The surface covered by this nanobody ran from a pair of helices, across an acidic loop, to strands bearing aromatic side chains. It belonged to a periplasmic divalent cation tolerance protein from Actinomycetes. Everything said here about structures and binding came from computational prediction, not from measurement.

Target sequence: MSGQLATLGSAIRSERDDVTDEHVVVISTTDSAESAAELAKAIVDARLAACVQVSSPIRSVYRWDGVVQDDQEWQLWIKSARDRLDELTAFIKANHSYDTPEVVALPIVGGNPDYLKWITDETRG

Starting nanobody (VHH): QVQLQESGGGLVQAGGSLRLSCAASGSIKRILDMGWYRQAPGKQRELVAAITILGLANYANSVKGRFTISRDNAANTVYLQMNSLKPEDTAVYYCNVEIPIGYPGRYDYWGQGTQVTVSS

Backbone model:
């Protein structure tokens, strides 16, 4: 009998049945706390993320148009499901204060299962 | 490269209404904030109302409850519905739009202005 395999398979199947619930952190930046907050609210209202955290100001050093810049910016840390990433990216691009916004996705490789499930549940529509 | 065409100004009696329109044309990918400013003779230009690309509006205290700003993103047009007009609303009204440029930054475009005169 496969009792040990069935018990392990059940736990593994539960975890593996949720493997399609891959999650990401999407990072974007804006030029003001107000634009960051407005975009964050719009993303959550659209159910494109469960949570958007807006940073305190950061210092950004980068080259643009041949010149090294040193600016103050605000980060958005966006917790979402992998299967919403394309729509989220398009939404940010269409509503961002920059013409060429940072929209970078990082995989969430694991964490608190209750939190990750909440991300999935809040991004279904 | 962006042209603004304002319309809807004119002479109106106190208590009346006017609707201003401002259409943007040219090389426009998208417009960030759109807004209306006004300037009476001898005074500084002041914000009347502004609306973000996501539709968040804000108003000067002197016009709250009487004026409504709206925008049509497909037409690149912003509107100002002005109700319950008062003589102190008499001014030249200017349209303003912000266009994103590159990674950071915005460029402001201004209309030529349209006169609103409210008689008592």
């Amino acid at each position: 009998m496969s009792g040990q395999l069935a018990t392990l398979g059940s736990a593994i199947r539960s975890e593996r049945d949720d493997v399609t619930d891959e999650h990401v952190v999407v990072i974007s930046t804006t030029d003001s706390a107000e634009s960051a907050a407005e975009l964050a609210k719009a993303i959550v209202d659209a159910r494109l993320a469960a949570c958007v955290q807006v940073s305190s100001p950061i210092r950004s050093v980068y080259r643009w148009d041949g010149v090294v810049q040193d600016d103050q910016e605000w980060q958005l840390w966006i917790k979402s499901a992998r299967d919403r990433l394309d729509e989220l990216t398009a939404f940010i691009k269409a509503n961002h204060s920059y013409d060429t916004p940072e929209v970078v996705a990082l995989p969430i490789v694991g964490g608190n299962p209750d939190y990750l499930k909440w991300i999935t549940d809040e991004t279904r529509g | 490269q962006v042209q603004l065409q304002e319309s809807g100004g004119g002479l109106v009696q106190a208590g009346g209404s006017l609707r201003l329109s401002c259409a943007a044309s040219g090389s426009i990918k998208r417009i960030l904030d759109m807004g209306w400013y006004r300037q009476a003779p001898g005074k500084q230009r002041e914000l009347v109302a502004a609306i973000t690309i996501l539709g968040l509006a804000n108003y000067a205290n002197s016009v709250k409850g009487r004026f409504t700003i709206s925008r049509d993103n497909a037409a690149n047009t912003v509107y100002l519905q002005m109700n319950s007009l008062k003589p102190e609303d008499t001014a030249v009204y200017y349209c303003n739009v912000e266009i994103p440029i590159g990674y950071p930054g915005r460029y402001d475009y201004w209309g030529q202005g349209t006169q609103v005169t409210v008689s008592s």

Residues are numbered sequentially along each chain, not by an antibody scheme. At the start, the binder's CDR1 lay against the target's loop around H96 to D99, and CDR2 met the helical residues E38, A42 and N95. CDR3 stretched from that same loop to the strand residues Y62, W64 and E73. Each mutant was compared with the parent sequence, meaning the best design up to that point, and mutated positions are always the binder's.

## Mutant 1: L54->R

With L54->R in CDR2, predicted affinity decreased. The leucine had rested against the target's E38, A42 and N95, and the mutant could not be placed reliably. Arginine might seem a natural partner for E38, but the site probably suited a compact, nonpolar side chain better. The parent sequence kept its leucine.

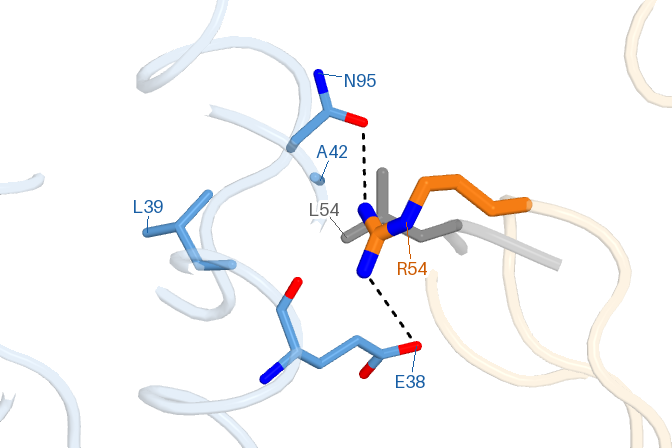
L54->R beside the target's E38, L39, A42 and N95, with the old side chain in gray, the new one in orange and target residues in blue. In every panel, a dashed line is a polar contact in that particular model; only those that persist from model to model count as bonds in the text.

## Mutant 2: T52->R

T52->R, also in CDR2, left predicted affinity about the same. Threonine had touched and hydrogen-bonded to the target's E38. Arginine formed salt bridges with E34 and E38 and a hydrogen bond to S35. These brought no net gain, perhaps because exposed ion pairs compete with water and a long side chain is costly to hold still. The mutation was not kept.

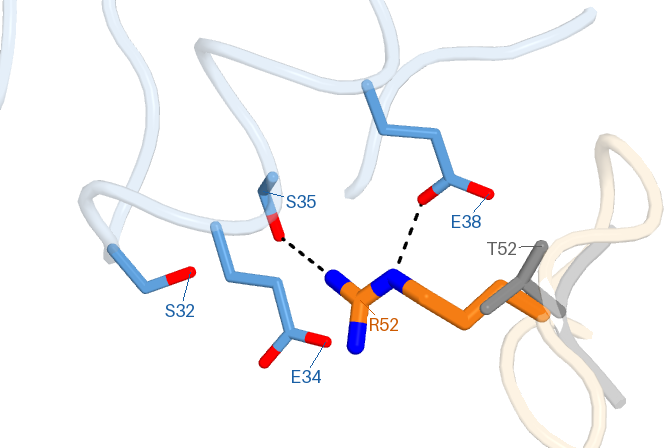
T52->R with the target's S32, E34, S35 and E38.

## Mutant 3: G102->D

The CDR3 mutation G102->D weakened the modelled interaction. Glycine had paired its backbone with the backbone of the target's D99 and T100, whereas the aspartate mutant had no dependable binding mode. A side chain may have crowded this close approach, and its negative charge would have been unwelcome near D99. Glycine stayed.

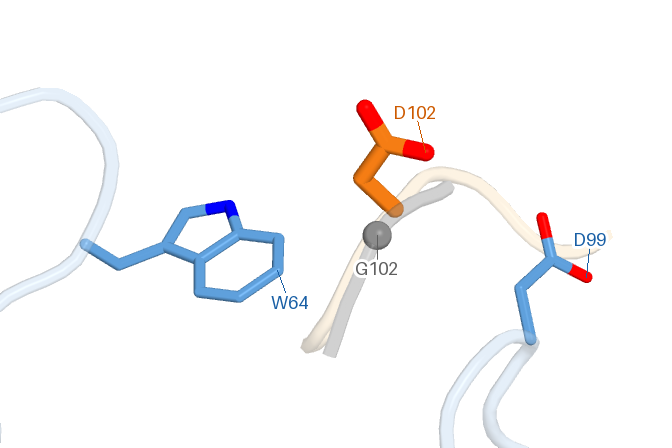
G102->D near the target's W64 and D99.

## Mutant 4: L54->K

L54->K came out behind in the prediction and was dropped. No trustworthy arrangement replaced leucine's fit against the target's E38, A42 and N95. Since lysine fared like arginine, a long, positively charged side chain seemed a poor substitute for a branched hydrocarbon here, despite the neighboring acid.

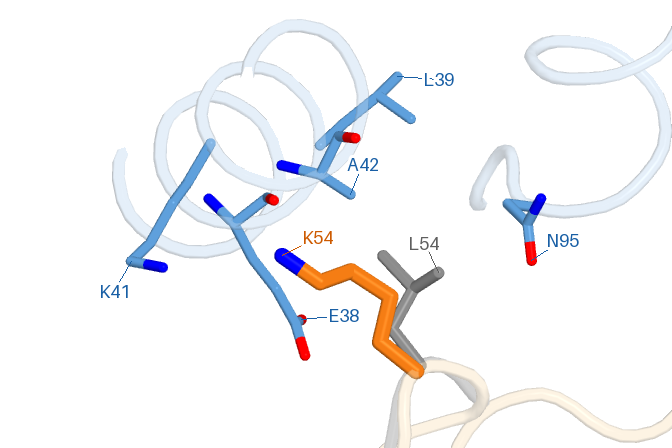
L54->K, overlaid on the parent's pose, with the target's E38, L39, K41, A42 and N95.

## Mutant 5: R30->T

For R30->T in CDR1, the predicted effect was negative. Arginine had hydrogen-bonded to the backbone of the target's H96 and Y98 and formed a salt bridge with D99. The mutant's position on the target was uncertain, plausibly because threonine had neither the reach nor the charge to serve this site. The parent sequence was unchanged.

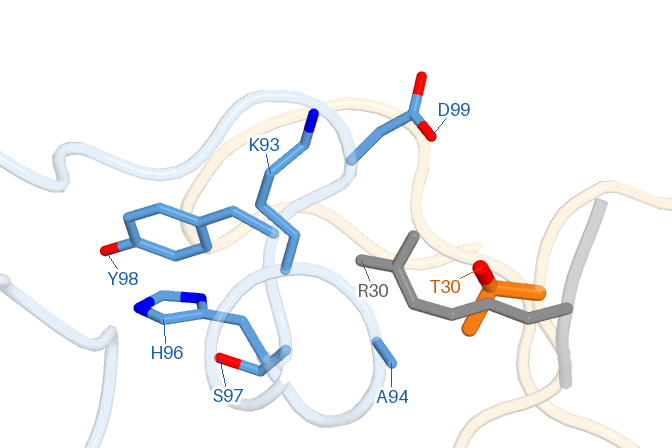
R30->T, overlaid on the parent's pose, among the target's K93, A94, H96, S97, Y98 and D99.

## Mutant 6: R30->K

R30->K strengthened the modelled interaction. Lysine gave up arginine's salt bridge with the target's D99, but kept the hydrogen bonds to the backbone of H96 and Y98 and added one to the backbone of K93. Carbonyl oxygens where a helix ends often welcome a positive group, and lysine's compact tip may have fitted among them better than arginine's flat one. This mutant became the parent sequence.

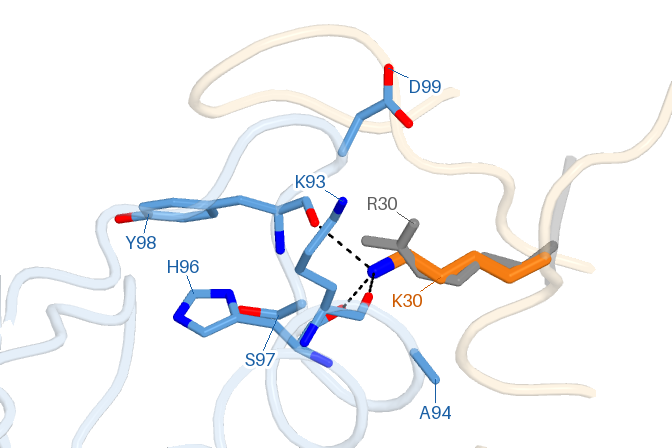
R30->K among the target's K93, A94, H96, S97, Y98 and D99.

## Mutant 7: L32->A

Predicted affinity hardly moved with L32->A in CDR1. Alanine touched the target's S97 just as leucine had, suggesting that leucine's extra bulk contributed little. Elsewhere, the binder's L54 reached the target's L39, P100 reached Y98 and G102 gained a hydrogen bond to D99, while Y103 lost touch with W64. The mutation was not carried forward.

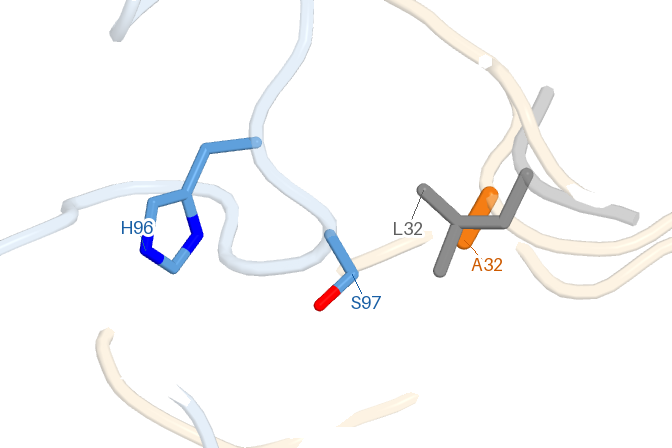
L32->A next to the target's H96 and S97.

## Mutant 8: P100->N

P100->N in CDR3 caused a large decrease in predicted affinity. Proline had leaned on the target's D99, and the mutant found no convincing placement. Because proline restricts the backbone, it may have mattered mainly by shaping CDR3 for the pairing made at G102. It remained in the parent sequence.

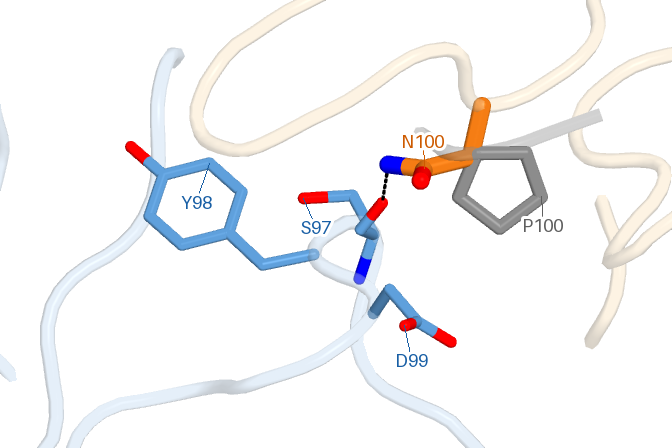
P100->N beside the target's S97, Y98 and D99.

## Mutant 9: I53->V

The CDR2 mutation I53->V came out far behind in the prediction. Isoleucine had only grazed the target's A94 and N95, yet the valine mutant could not be positioned with any assurance. The contacts did not explain so large an effect from removing one carbon. Isoleucine was retained.

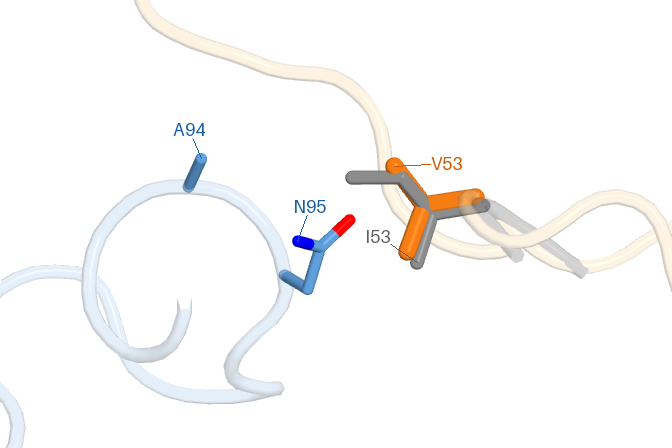
I53->V near the target's A94 and N95.

## Mutant 10: P100->A + R106->P

With P100->A + R106->P, both in CDR3, the modelled interaction got much weaker. In the parent sequence, P100 had touched the target's D99 and R106 had formed a salt bridge with D31. No reliable complex emerged for the mutant. Removing one proline and introducing another could have reshaped the loop, and the charge facing D31 was gone too. The blame could not be divided, and neither mutation was kept.

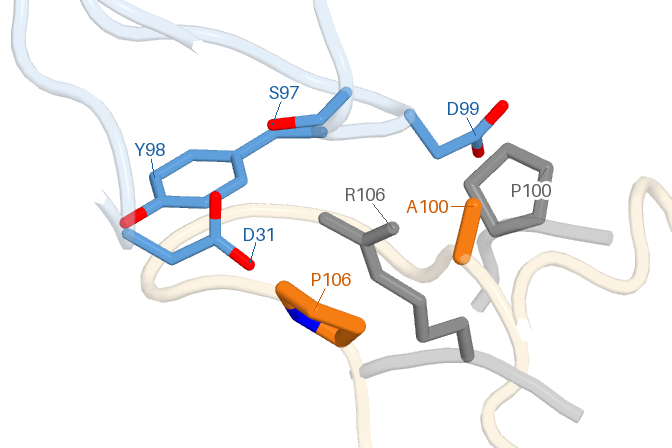
P100->A + R106->P with the target's D31, S97, Y98 and D99.

## Mutant 11: L32->Y + I101->F

Predicted affinity increased with L32->Y + I101->F. In CDR1, tyrosine lay against the target's H96 as well as S97, which leucine had already touched. In CDR3, isoleucine had merely brushed D99, whereas phenylalanine settled against W64. Both rings plausibly covered more surface, though neither mutation was tested alone.

The binder's P100 also reached the target's Y98, G102 gained a hydrogen bond to D99, and Y103 lost contact with W64. Those shifts had also accompanied the neutral L32->A, so they were unlikely to explain the gain. Both mutations entered the parent sequence.

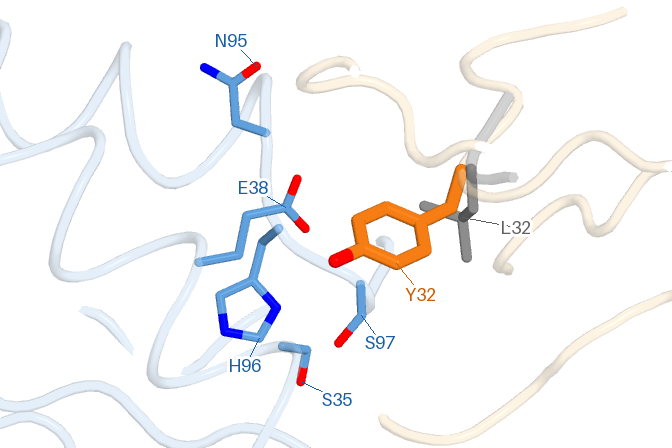
The L32->Y mutation with the target's S35, E38, N95, H96 and S97.

## Mutant 12: L54->N + R106->K

The predicted effect of L54->N + R106->K was strongly negative. L54 had nestled against the target's E38, L39, A42 and N95, and R106 had paired with D31. The mutant's binding mode was unresolved. Polar asparagine was a plausible culprit, given the earlier losses at position 54, but the shorter reach of lysine at 106 could also have mattered. Both mutations were discarded.

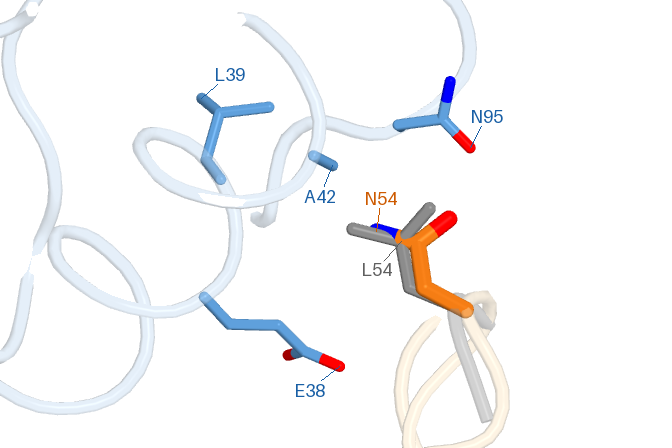
The L54->N mutation, overlaid on the parent's pose, with the target's E38, L39, A42 and N95.

## Mutant 13: Y103->V

Y103->V in CDR3 sharply decreased predicted affinity. Tyrosine had sat among the target's Y62, E73 and Y98 and hydrogen-bonded to E73. Valine offered neither a ring for the aromatic neighbors nor a hydroxyl for the acid, which may be why no credible complex was obtained. Tyrosine stayed.

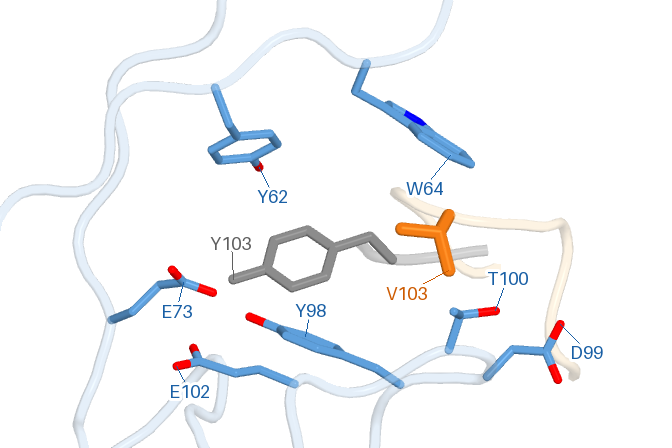
Y103->V, overlaid on the parent's pose, with the target's Y62, W64, E73, Y98, D99, T100 and E102.

## Mutant 14: Y32->F

Y32->F came out about level in the prediction. Phenylalanine met the target's H96 and S97 as tyrosine had, so the hydroxyl appeared dispensable at this CDR1 position. The parent sequence kept Y32.

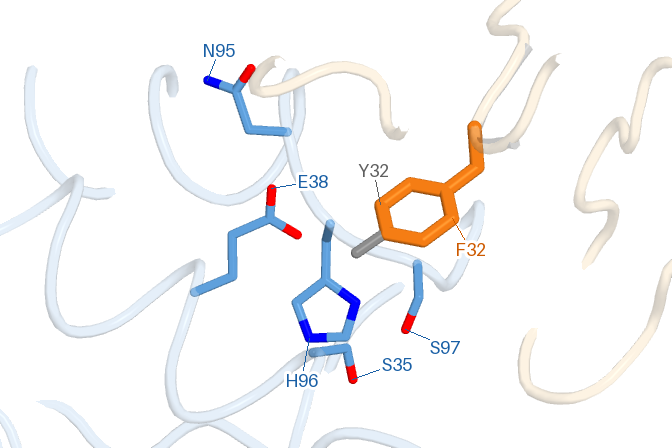
Y32->F with the target's S35, E38, N95, H96 and S97.

## Mutant 15: Y32->E + Y103->F

Y32->E + Y103->F made the modelled interaction far weaker, and the mutant's placement was doubtful. Glutamate replaced the ring that had covered the target's H96 and S97, bringing negative charge toward an acidic surface. Phenylalanine preserved a ring for Y62 and Y98 but lacked the hydroxyl that had bonded to E73. Either mutation could have been responsible, and neither was carried forward.

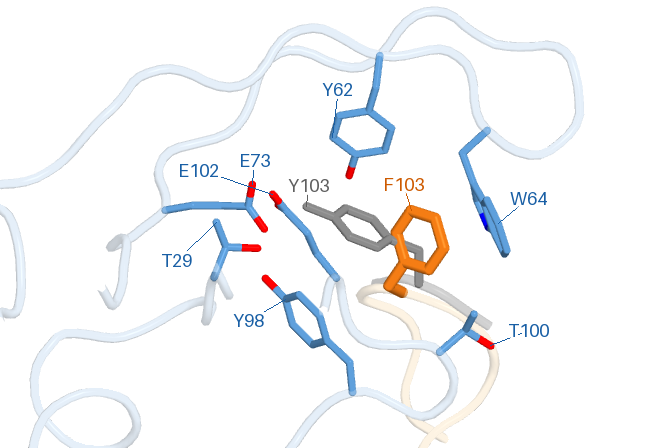
The Y103->F mutation with the target's T29, Y62, W64, E73, Y98, T100 and E102.

## Mutant 16: P104->K

P104->K in CDR3 came out ahead in the prediction. Proline had touched the target's Y62 and W64. Lysine lay along Y62 and Y98 and formed a salt bridge with D71, while the binder's Y103 regained contact with W64. The site seemed to suit both parts of lysine, with aromatic rings for its hydrocarbon stem and an acid for its tip. This mutant became the parent sequence.

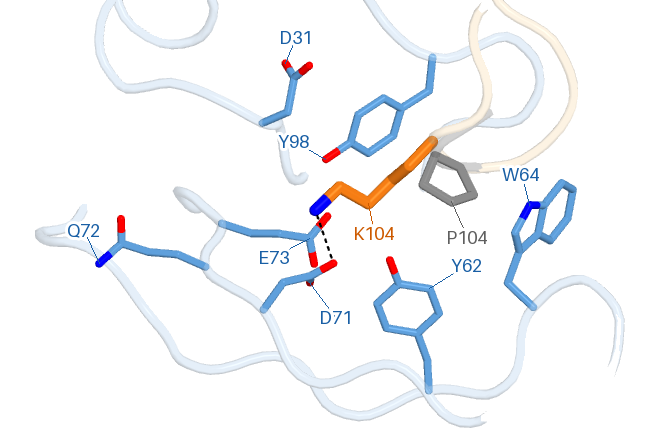
P104->K with the target's D31, Y62, W64, D71, Q72, E73 and Y98.

## Mutant 17: K30->H + L54->W

For K30->H + L54->W, predicted affinity decreased greatly. Histidine touched the target's A94 and still bonded to the backbone of H96, but lost lysine's bonds to the backbone of K93 and Y98. Tryptophan kept leucine's partners, E38, L39, A42 and N95, and added F91. The binder's P100 reached the target's S97, but T52 lost its hold on E38 and L56 lost its backbone hydrogen bond to that residue.

The bulky ring may have pushed CDR2 away, and histidine may have been too short and too weakly charged. Their effects could not be separated, and neither was kept.

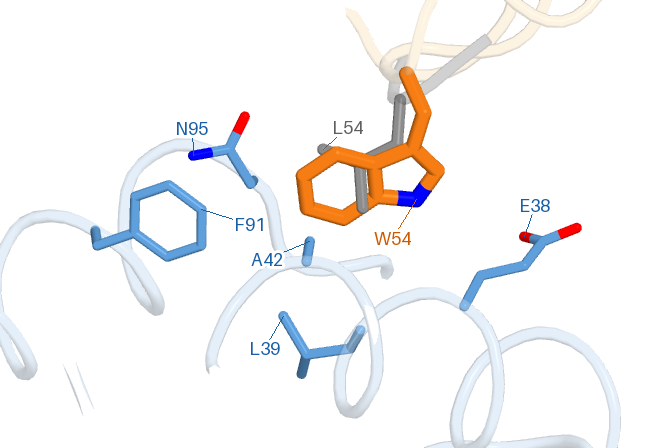
The L54->W mutation with the target's E38, L39, A42, F91 and N95.

## The final design and the target's preferences

The best design was mutant 16, carrying R30->K + L32->Y + I101->F + P104->K. It came out far ahead of the starting nanobody in the prediction, and its interface was modelled with confidence.

Final sequence: QVQLQESGGGLVQAGGSLRLSCAASGSIKKIYDMGWYRQAPGKQRELVAAITILGLANYANSVKGRFTISRDNAANTVYLQMNSLKPEDTAVYYCNVEIPFGYKGRYDYWGQGTQVTVSS

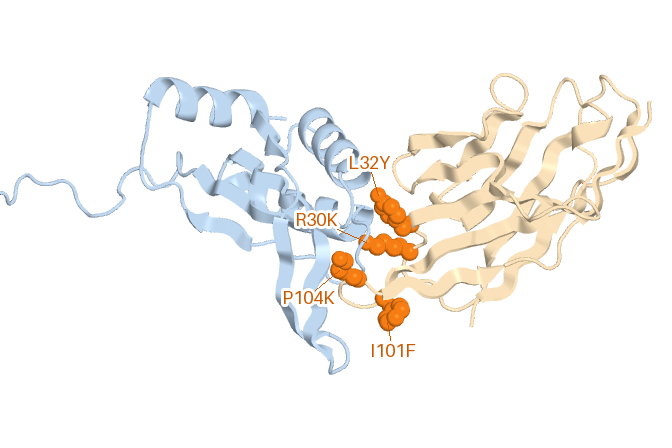
The final complex, with the target in pale blue, the binder in pale orange and the side chains that differ from the start as orange spheres.

Along the target's central loop, the predictions favored lysine at binder position 30, bonded to the backbone of K93, H96 and Y98, with proline at 100 and glycine at 102. On the aromatic patch around the target's Y62, W64 and Y98, they favored tyrosine at 103, bonded to E73, and lysine at 104, reaching D71. Rings at 32 and 101 helped as a pair, with tyrosine or phenylalanine serving equally at 32. Against the helices, the preferred residues were the medium-sized, nonpolar I53 and L54. The binder's K29 and R106 paired with the target's D99 and D31, although their individual worth was not isolated.

The predictions argued against positive charge at 54, shorter side chains at 30, 53 or 103, asparagine at 100 and aspartate at 102. Polar or bulky replacements at 54, glutamate at 32 and phenylalanine at 103 were suspect, but appeared only alongside other mutations. Positive charge was not a general remedy on this acidic surface: it brought nothing at 52, and was favored where the side chain's length and shape appeared to fit the site as well.